# Side-chain swaps in a minibinder against a PTS sugar transporter subunit IIA

The binder covered a surface of the Liquorilactobacillus PTS sugar transporter subunit IIA formed by helices, neighbouring strands and loops. It was a 73-residue minibinder that made most of its contacts through its third helix. All structures described here, and every gain, loss or lack of change, were computed rather than measured.

Target sequence: MTRLFSLNHIFLNQNLVTKDQVFRYLAQKAVELSLGEDDKLIFDAFQQRELQSSTGMQNGIAMPHAISADILQPGVIYISLSKSINDWVTFDDTKVNKVVALLAPKDEVKQHLETLSEFASSLIDDEKRQSLDKCKTASEVFNLLKLGGD

Starting binder: QEVIYFFYRFAGMDRDDLKREAKEVLEEMKRMAKELKENPDDEELKKEYKFAYVAHFILELLLSAADFEEEEQ

Predicted structure:
């Protein structure tokens, strides 16, 4: 609830086949997790950011993010996909099958800046990204992606 | 480290400066992404791209805070 990232923010083996389907799913889950109240507006926020440039990174990971007045609490949502998506451009031409989404409220972003940016920065580390491919359970994903060890 | 560096670099900028810097970093990211597709084993360019990505994310956060303050006034 008040945590940035927890076990109930992890959704494995989802059958989503387009980038927009992933954004819709993220928006719906954000409302279910009490990160915001209007999934249509949160979906729009993900789309508007993506129009600037692709949020695909490398090694099958995309890191979409939404900063919006319609997001009430900061949060991270992880999705693994049962099949790779073809329409999410990455800089190494890998197909996206892992999604790490970052959500931030507009009015309190400075209070959460360090934590959200550290989370984003940790995924730049090639070792952490490669370890993510080996995770099979939500607990393994959670332990890998929480900031630092314990 | 990188987060703290970018925060101090950008935190003193006003809204117009943040907007200009965010646009410049985004354009650099686009050029680097194109070059990485042509040369995917360039480890230095990968590091530069990742560095720019974090900078742009921080700029977006700071710009959103600046926009919010302007709307409330």
């Amino acid at each position: 609830m008040t945590r940035l990232f927890s076990l109930n923010h992890i959704f494995l083996n989802q059958n989503l086949v387009t980038k927009d389907q992933v954004f819709r799913y993220l928006a719906q889950k954000a409302v279910e997790l009490s990160l915001g109240e209007d999934d249509k507006l949160i979906f729009d926020a993900f789309q508007q950011r993506e129009l600037q440039s692709s949020t695909g990174m490398q090694n099958g990971i995309a890191m979409p993010h939404a900063i919006s007045a319609d997001i009430l609490q900061p949060g991270v949502i992880y999705i693994s996909l049962s099949k790779s998506i073809n329409d999410w451009v990455t800089f190494d031409d890998t197909k996206v099958n892992k999604v790490v989404a970052l959500l931030a409220p507009k009015d309190e972003v400075k209070q959460h800046l360090e934590t959200l940016s550290e989370f984003a920065s940790s995924l730049i580390d090639d070792e952490k990204r490669q370890s993510l491919d080996k995770c099979k359970t939500a607990s393994e994903v959670f332990n890998l992606l929480k900031l630092g060890g314990d | 480290q990188e987060v703290i560096y970018f925060f101090y670099r950008f935190a003193g900028m006003d809204r117009d400066d943040l907007k200009r810097e965010a646009k410049e970093v985004l354009e650099e990211m686009k050029r680097m992404a194109k070059e990485l597709k042509e040369n995917p084993d360039d480890e230095e360019l990968k590091k530069e791209y990742k560095f720019a990505y974090v900078a742009h994310f921080i700029l977006e956060l700071l710009l959103s805070a600046a926009d919010f303050e302007e709307e409330e006034q």

A script made each design by applying two swaps to the current lead, initially the starting binder. Swapped residues lay in binder helix 3 unless noted otherwise.

(1) Tyr49Leu and Ser64Gln replaced residues resting on target Phe91 and Lys106, respectively. The pair was predicted to be tolerated, with no clear gain, and was not kept. The binder shifted, Leu49 only grazed target Gln58, and Gln64 met Arg49 and Ile67. Other binder residues reached Phe91, perhaps compensating for the tyrosine.

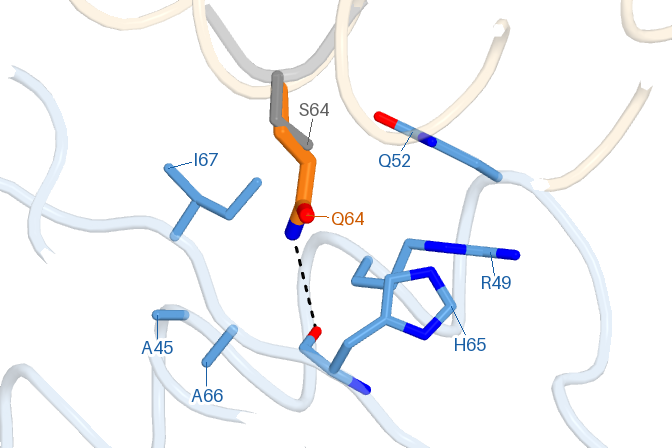
Ser64Gln with the old binder overlaid on the new pose, showing the old side chain in gray, the new in orange, and target residues including Arg49, His65 and Ile67 in blue. Each close-up shows one of several predicted models, with close polar atoms joined by dashes; the text follows the consensus of the predictions, so the two can differ.

(2) Phe7Val changed a helix 1 contact with target Leu113, while Lys50Leu replaced a lysine that touched target Ile124, paired with Asp126 and lay near Arg129. This design was predicted to bind far better and became the current lead. Val7 retained Leu113, and Leu50 settled against target Met57, Gln58 and Ile124. Nonpolar packing and relief from repulsion by Arg129 may have outweighed the lost salt bridge, although neither swap was tested alone.

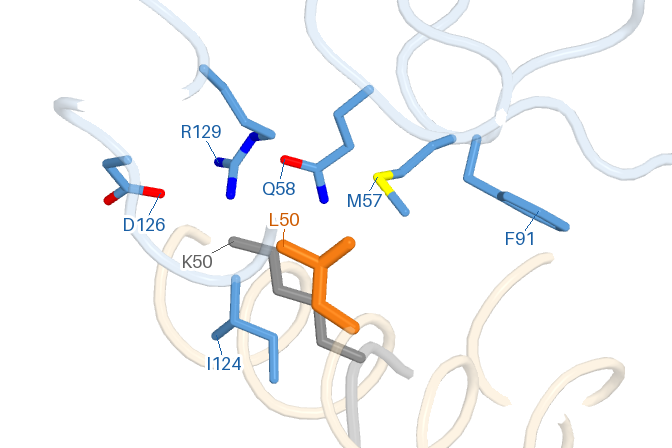
Lys50Leu with target Met57, Gln58, Ile124, Asp126 and Arg129.

(3) Tyr53Met replaced a hydrogen-bonding partner of the target backbone at Thr55 and Met63, and Leu61Val shortened a residue touching Ile67, Val109, Leu113 and Leu116. The design was expected to be a weaker binder and was set aside. Met53 kept some packing without the hydrogen bonds, and Val61 fell short of target Leu116, possibly leaving that hydrophobic patch underfilled.

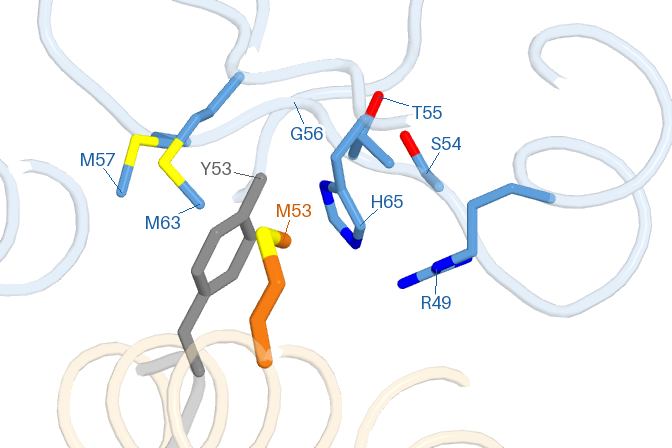
Tyr53Met with target Thr55, Met57 and Met63.

(4) Tyr53Leu and Leu61Phe altered the same backbone-bonded tyrosine and the leucine beside target Ile67 and Leu113. Together they were predicted to be severely damaging. In a shifted pose, Leu53 met target Met57 and Phe91, while Phe61 traded Val109 and Leu113 for His65 and Leu102. The larger ring may not have fitted the original arrangement.

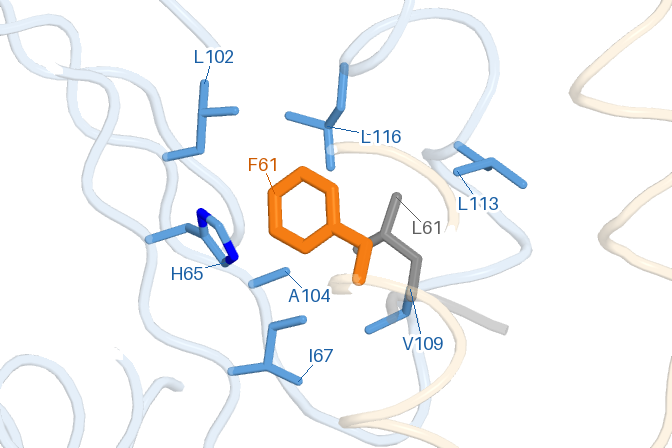
Leu61Phe with target His65, Ile67, Leu102 and Leu116.

(5) Leu50Lys restored lysine where leucine had touched target Met57, Gln58 and Ile124, and Leu61Val again shortened the contact with Leu113 and Leu116. The design was predicted to bind far worse. The binder moved, Lys50 left Met57 and hydrogen-bonded to target Ser121, and Val61 lost both target leucines. The drop exceeded that of design 3, which shared Val61, suggesting a cost for lysine here.

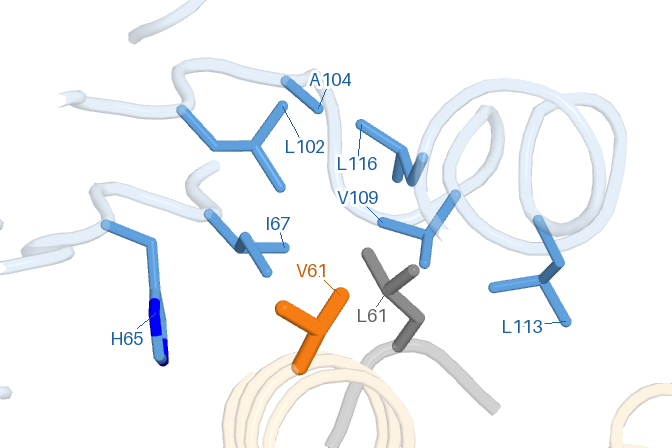
Leu61Val with target Ile67, Val109, Leu113 and Leu116.

(6) Leu50Tyr and Ile58Trp introduced aromatic rings at positions facing target Met57 and Ser117, respectively. A much weaker binder was expected. Tyr50 additionally reached target Phe91 and Arg129, and Trp58 reached Leu113 and Glu114, but binder Val7 lost Leu113. The added bulk may have disturbed neighbouring packing.

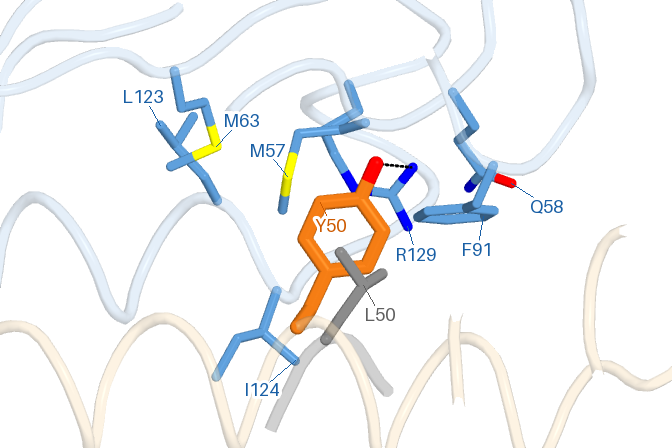
Leu50Tyr with target Met57, Phe91, Ile124 and Arg129.

(7) Glu60Asp shortened the acid bonded to target Arg49 and His65, and Phe68Leu replaced a ring lying against Lys106 and Asp107. The swaps were predicted to be damaging. Asp60 preserved both polar interactions, whereas Leu68 lost Asp107 and binder Tyr53 lost its bond to target Met63. Reduced coverage of the loop, or strain from the shorter acid, could have contributed.

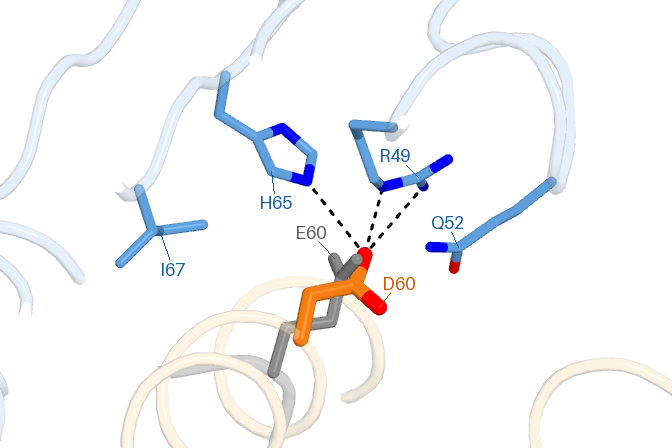
Glu60Asp with target Arg49 and His65.

(8) Leu50Ile reshaped the contact with target Met57, Gln58 and Ile124, while Glu60Gln neutralized the partner of Arg49 and His65. This design was predicted to bind worse. Ile50 exchanged Gln58 for target Phe91, and Gln60 gave up both partners for a hydrogen bond to target Gln52. The missing salt bridge was a plausible cause.

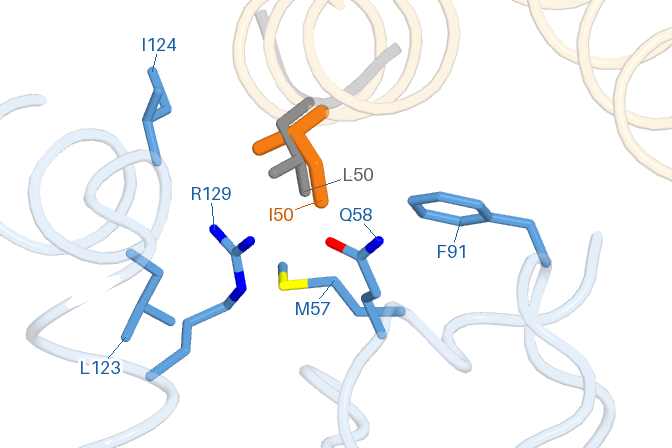
Leu50Ile with target Met57, Gln58, Phe91 and Ile124.

(9) Leu26Glu charged a helix 2 position that skimmed target Ser53, and Phe57Tyr added a hydroxyl to a ring surrounded by target Met63, His65, Leu102, Leu116 and Ala120. The result was expected to be a weaker binder. Glu26 stayed peripheral, while Tyr57 retained only Met63 and Ala120. The largely nonpolar pocket probably accommodated the hydroxyl poorly.

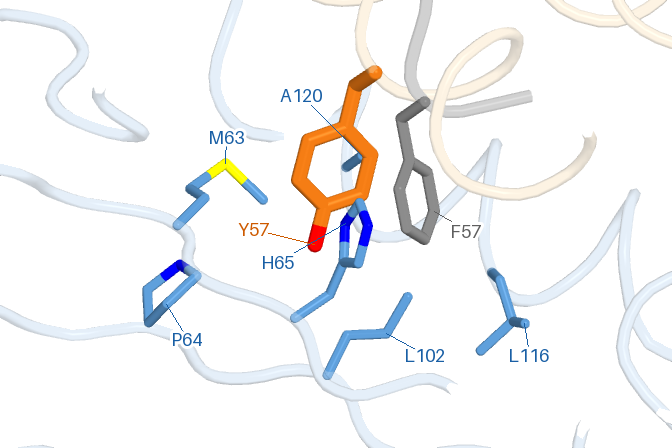
Phe57Tyr with target Met63, His65, Leu102, Leu116 and Ala120.

(10) Lys46Phe replaced a contact with target Gln58, and Ser64Trp enlarged a residue that just brushed Ile67 and Lys106. The combination was predicted to be damaging. Phe46 added target Met57, Phe91 and Arg129, and Trp64 lay against Ile67 and Lys106. Binder Tyr53 lost its hold on target Thr55, but the contacts offered no clear explanation.

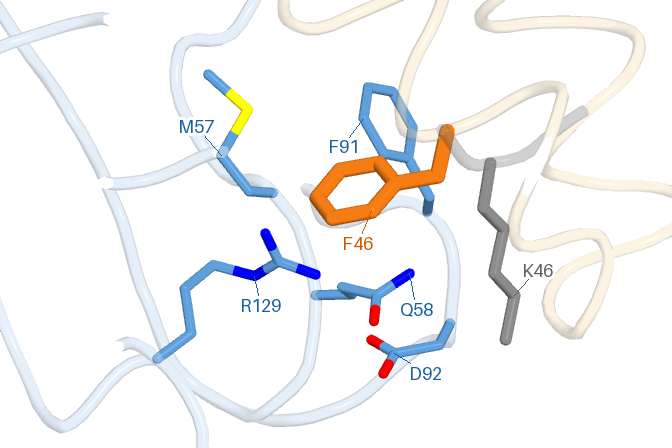
Lys46Phe with target Met57, Gln58, Phe91 and Arg129.

(11) Leu50Ala trimmed the side chain spanning target Met57, Gln58 and Ile124, and Ser64Glu placed an acid where serine had lightly touched Ile67 and Lys106. The design was predicted to bind worse. Ala50 reached only Ile124. Glu64 bonded to target Arg49 and His65, but binder Glu60 lost its salt bridge, so the new acid apparently displaced an existing interaction.

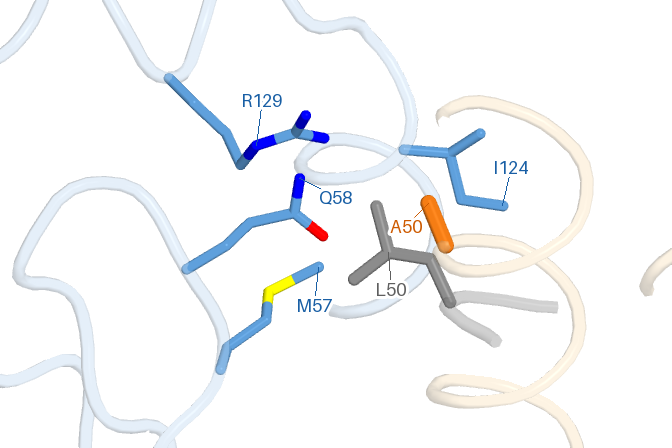
Leu50Ala with target Met57, Gln58 and Ile124.

(12) Leu50Arg and Phe51His changed two residues that both rested on target Ile124. They were predicted to be highly damaging. Arg50 kept Ile124 and paired with target Asp126 but sat near the like charge of Arg129, and His51 made no stable contact. As with lysine, the salt bridge seemed a poor exchange for nonpolar packing.

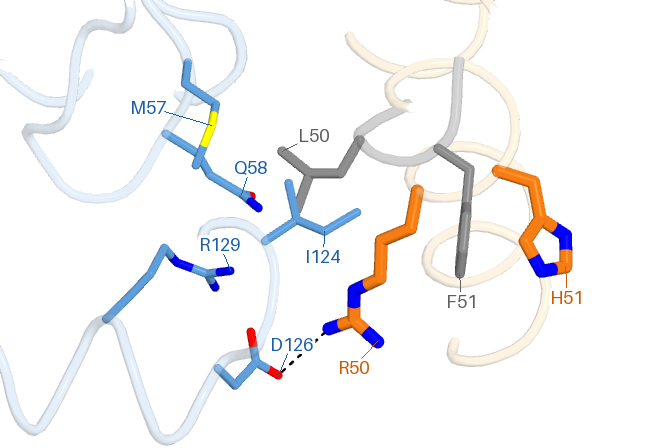
Leu50Arg and Phe51His with target Ile124, Asp126 and Arg129.

(13) Val54Asn altered a residue seated against target Ala120, Ser121 and Ile124, and Ser64Asp changed the marginal contact with Ile67 and Lys106. A far weaker binder was expected. No reliable binding arrangement emerged, so new contacts could not be assigned. Burying a polar amide in place of valine may have been costly.

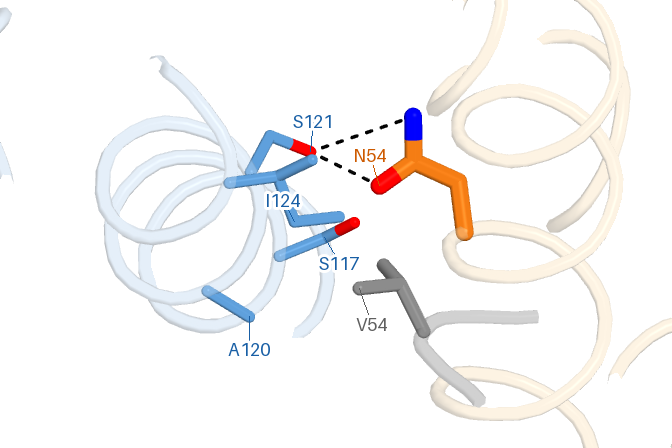
Val54Asn with target Ala120, Ser121 and Ile124.

(14) Val54Leu enlarged the same valine beside target Ala120, while Phe57Pro removed the ring contacting Leu102 and Leu116. This design was predicted to bind much worse. Leu54 touched target Met63 and Ile124, and Pro57 touched only His65. Proline probably left the pocket largely empty and may have distorted the helix.

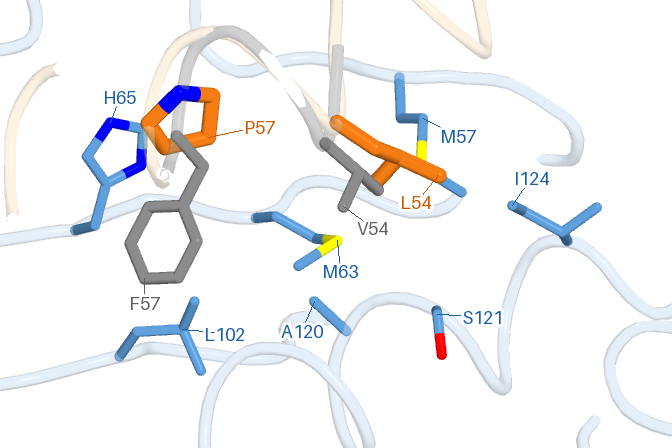
Val54Leu and Phe57Pro with target Met63, His65, Ala120 and Ile124.

(15) Phe57Tyr and Leu61Asn added polar groups at two positions that shared target Leu116 and also touched Ala120 and Val109, respectively. The pair was predicted to be damaging. Tyr57 lost target Met63 and Ala120 while gaining Ser117, and Asn61 kept only Ile67 and Leu113. Again, this surface appeared to prefer nonpolar side chains.

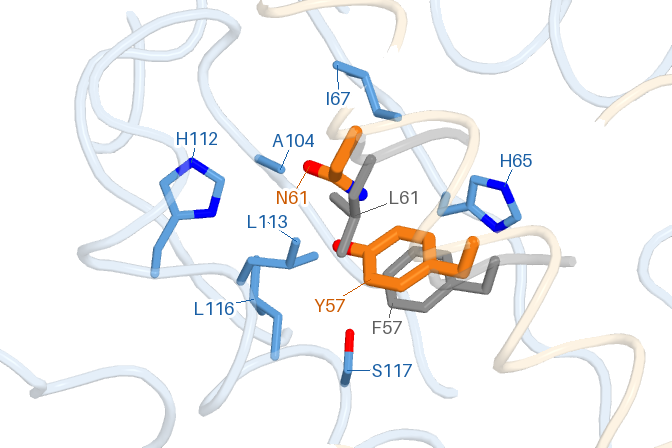
Phe57Tyr and Leu61Asn with target His65, Ile67, Leu113 and Leu116.

(16) Ala33Leu enlarged a helix 2 residue with no stable target contact, and Tyr53Met replaced the tyrosine bonded to the backbone of target Thr55 and Met63. The swaps were predicted to be advantageous, and this design succeeded design 2 as the current lead. Both new side chains reached target Phe91, and Met53 also touched Thr55 and Met57. Packing around Phe91 may have repaid the lost hydrogen bonds. The contrast with design 3, which also carried Met53, showed that the accompanying swap mattered.

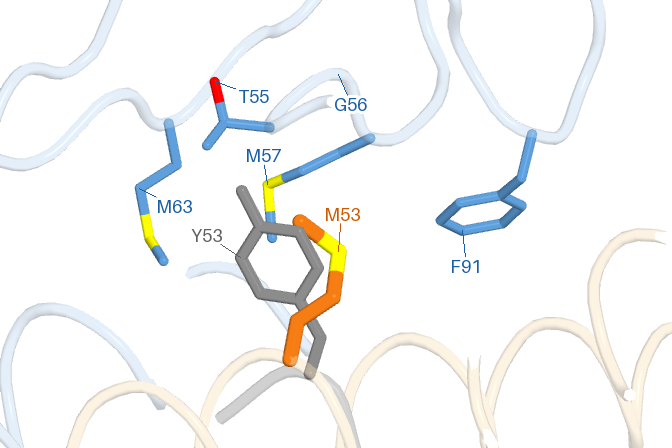
Tyr53Met with target Thr55, Met57 and Phe91.

(17) Met29Ile changed a helix 2 residue that grazed target Ser53, and Glu60Asp shortened the partner of Arg49 and His65. The design was expected to be a weaker binder than the current lead. The pose shifted, and Ile29 reached target Phe91 as binder Leu36 and Lys46 left it. Asp60 kept the salt bridge but lost the hydrogen bond to His65. Since aspartate made that bond in design 7, length alone did not explain its loss.

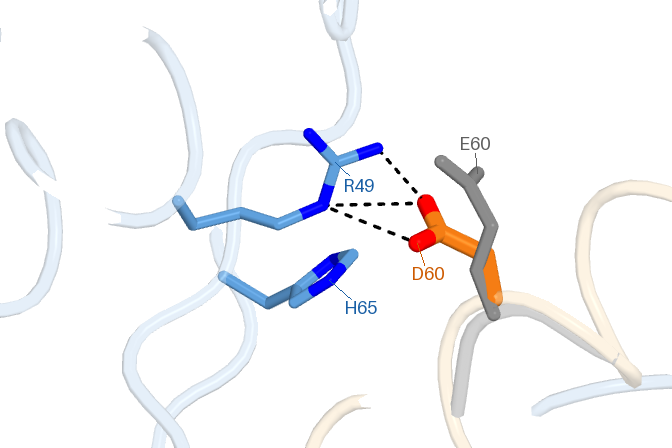
Glu60Asp with target Arg49 and His65, the old binder overlaid on the new pose.

(18) Ala65Val enlarged a residue touching target Val109, and Phe68Leu replaced the ring against Lys106 and Asp107. The design was predicted to bind far worse. The binder shifted, with Val65 still on Val109 and Leu68 exchanging Asp107 for target Ile67. Valine's bulk and lower helix propensity may have compounded the loss of the ring.

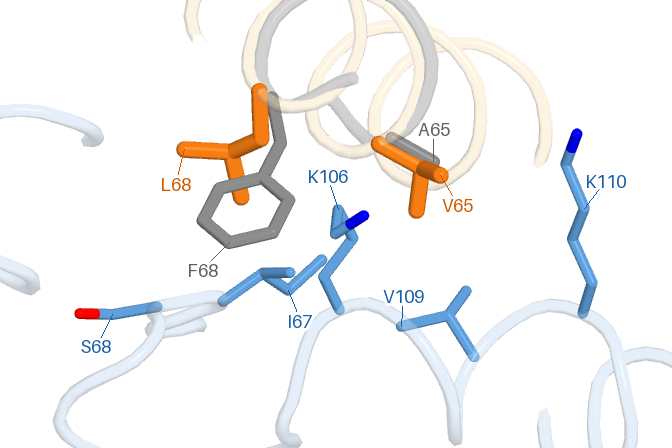
Phe68Leu and Ala65Val with target Ile67, Lys106 and Val109, the old binder overlaid on the new pose.

Design 16 was the best overall, carrying Phe7Val, Ala33Leu, Lys50Leu and Tyr53Met. It was predicted to bind far better than the starting binder, and its interface was modelled with confidence.

Final binder: QEVIYFVYRFAGMDRDDLKREAKEVLEEMKRMLKELKENPDDEELKKEYLFAMVAHFILELLLSAADFEEEEQ

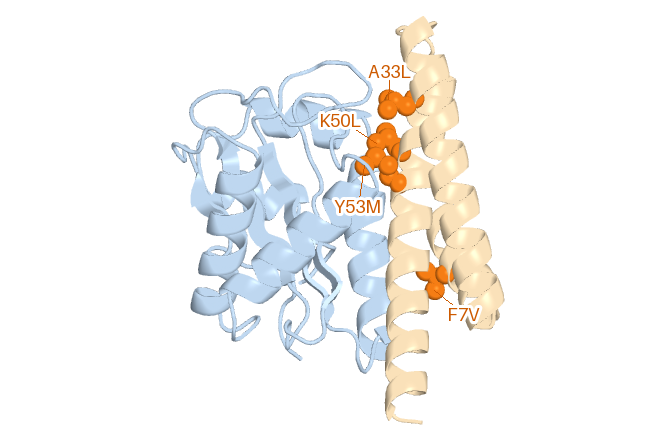
The final complex, with the target in pale blue, the binder in pale orange and side chains that differ from the start as orange spheres.

Because swaps came in pairs, preferences at single positions remained inferences. The predictions favored a nonpolar face on binder helix 3: Leu50 between target Met57 and Ile124, compact Val54 against Ala120, Phe57 against His65, Leu102 and Leu116, and Leu61 against Ile67 and Leu113. Around this core, they favored binder Leu33 together with Met53 on target Phe91, and glutamate at position 60 to engage target Arg49 and His65. Near the end of the helix, they favored small Ala65 beside target Val109 and aromatic Phe68 on the target loop at Lys106 and Asp107.

The predictions disfavored designs with a positive charge or an altered size or shape at binder position 50, polar groups at 54, 57 or 61, proline at 57, or a shortened or neutral residue at 60. Designs adding aromatic bulk at 46, 58, 61 or 64 were also expected to be weaker binders, even where the new rings touched more of the target.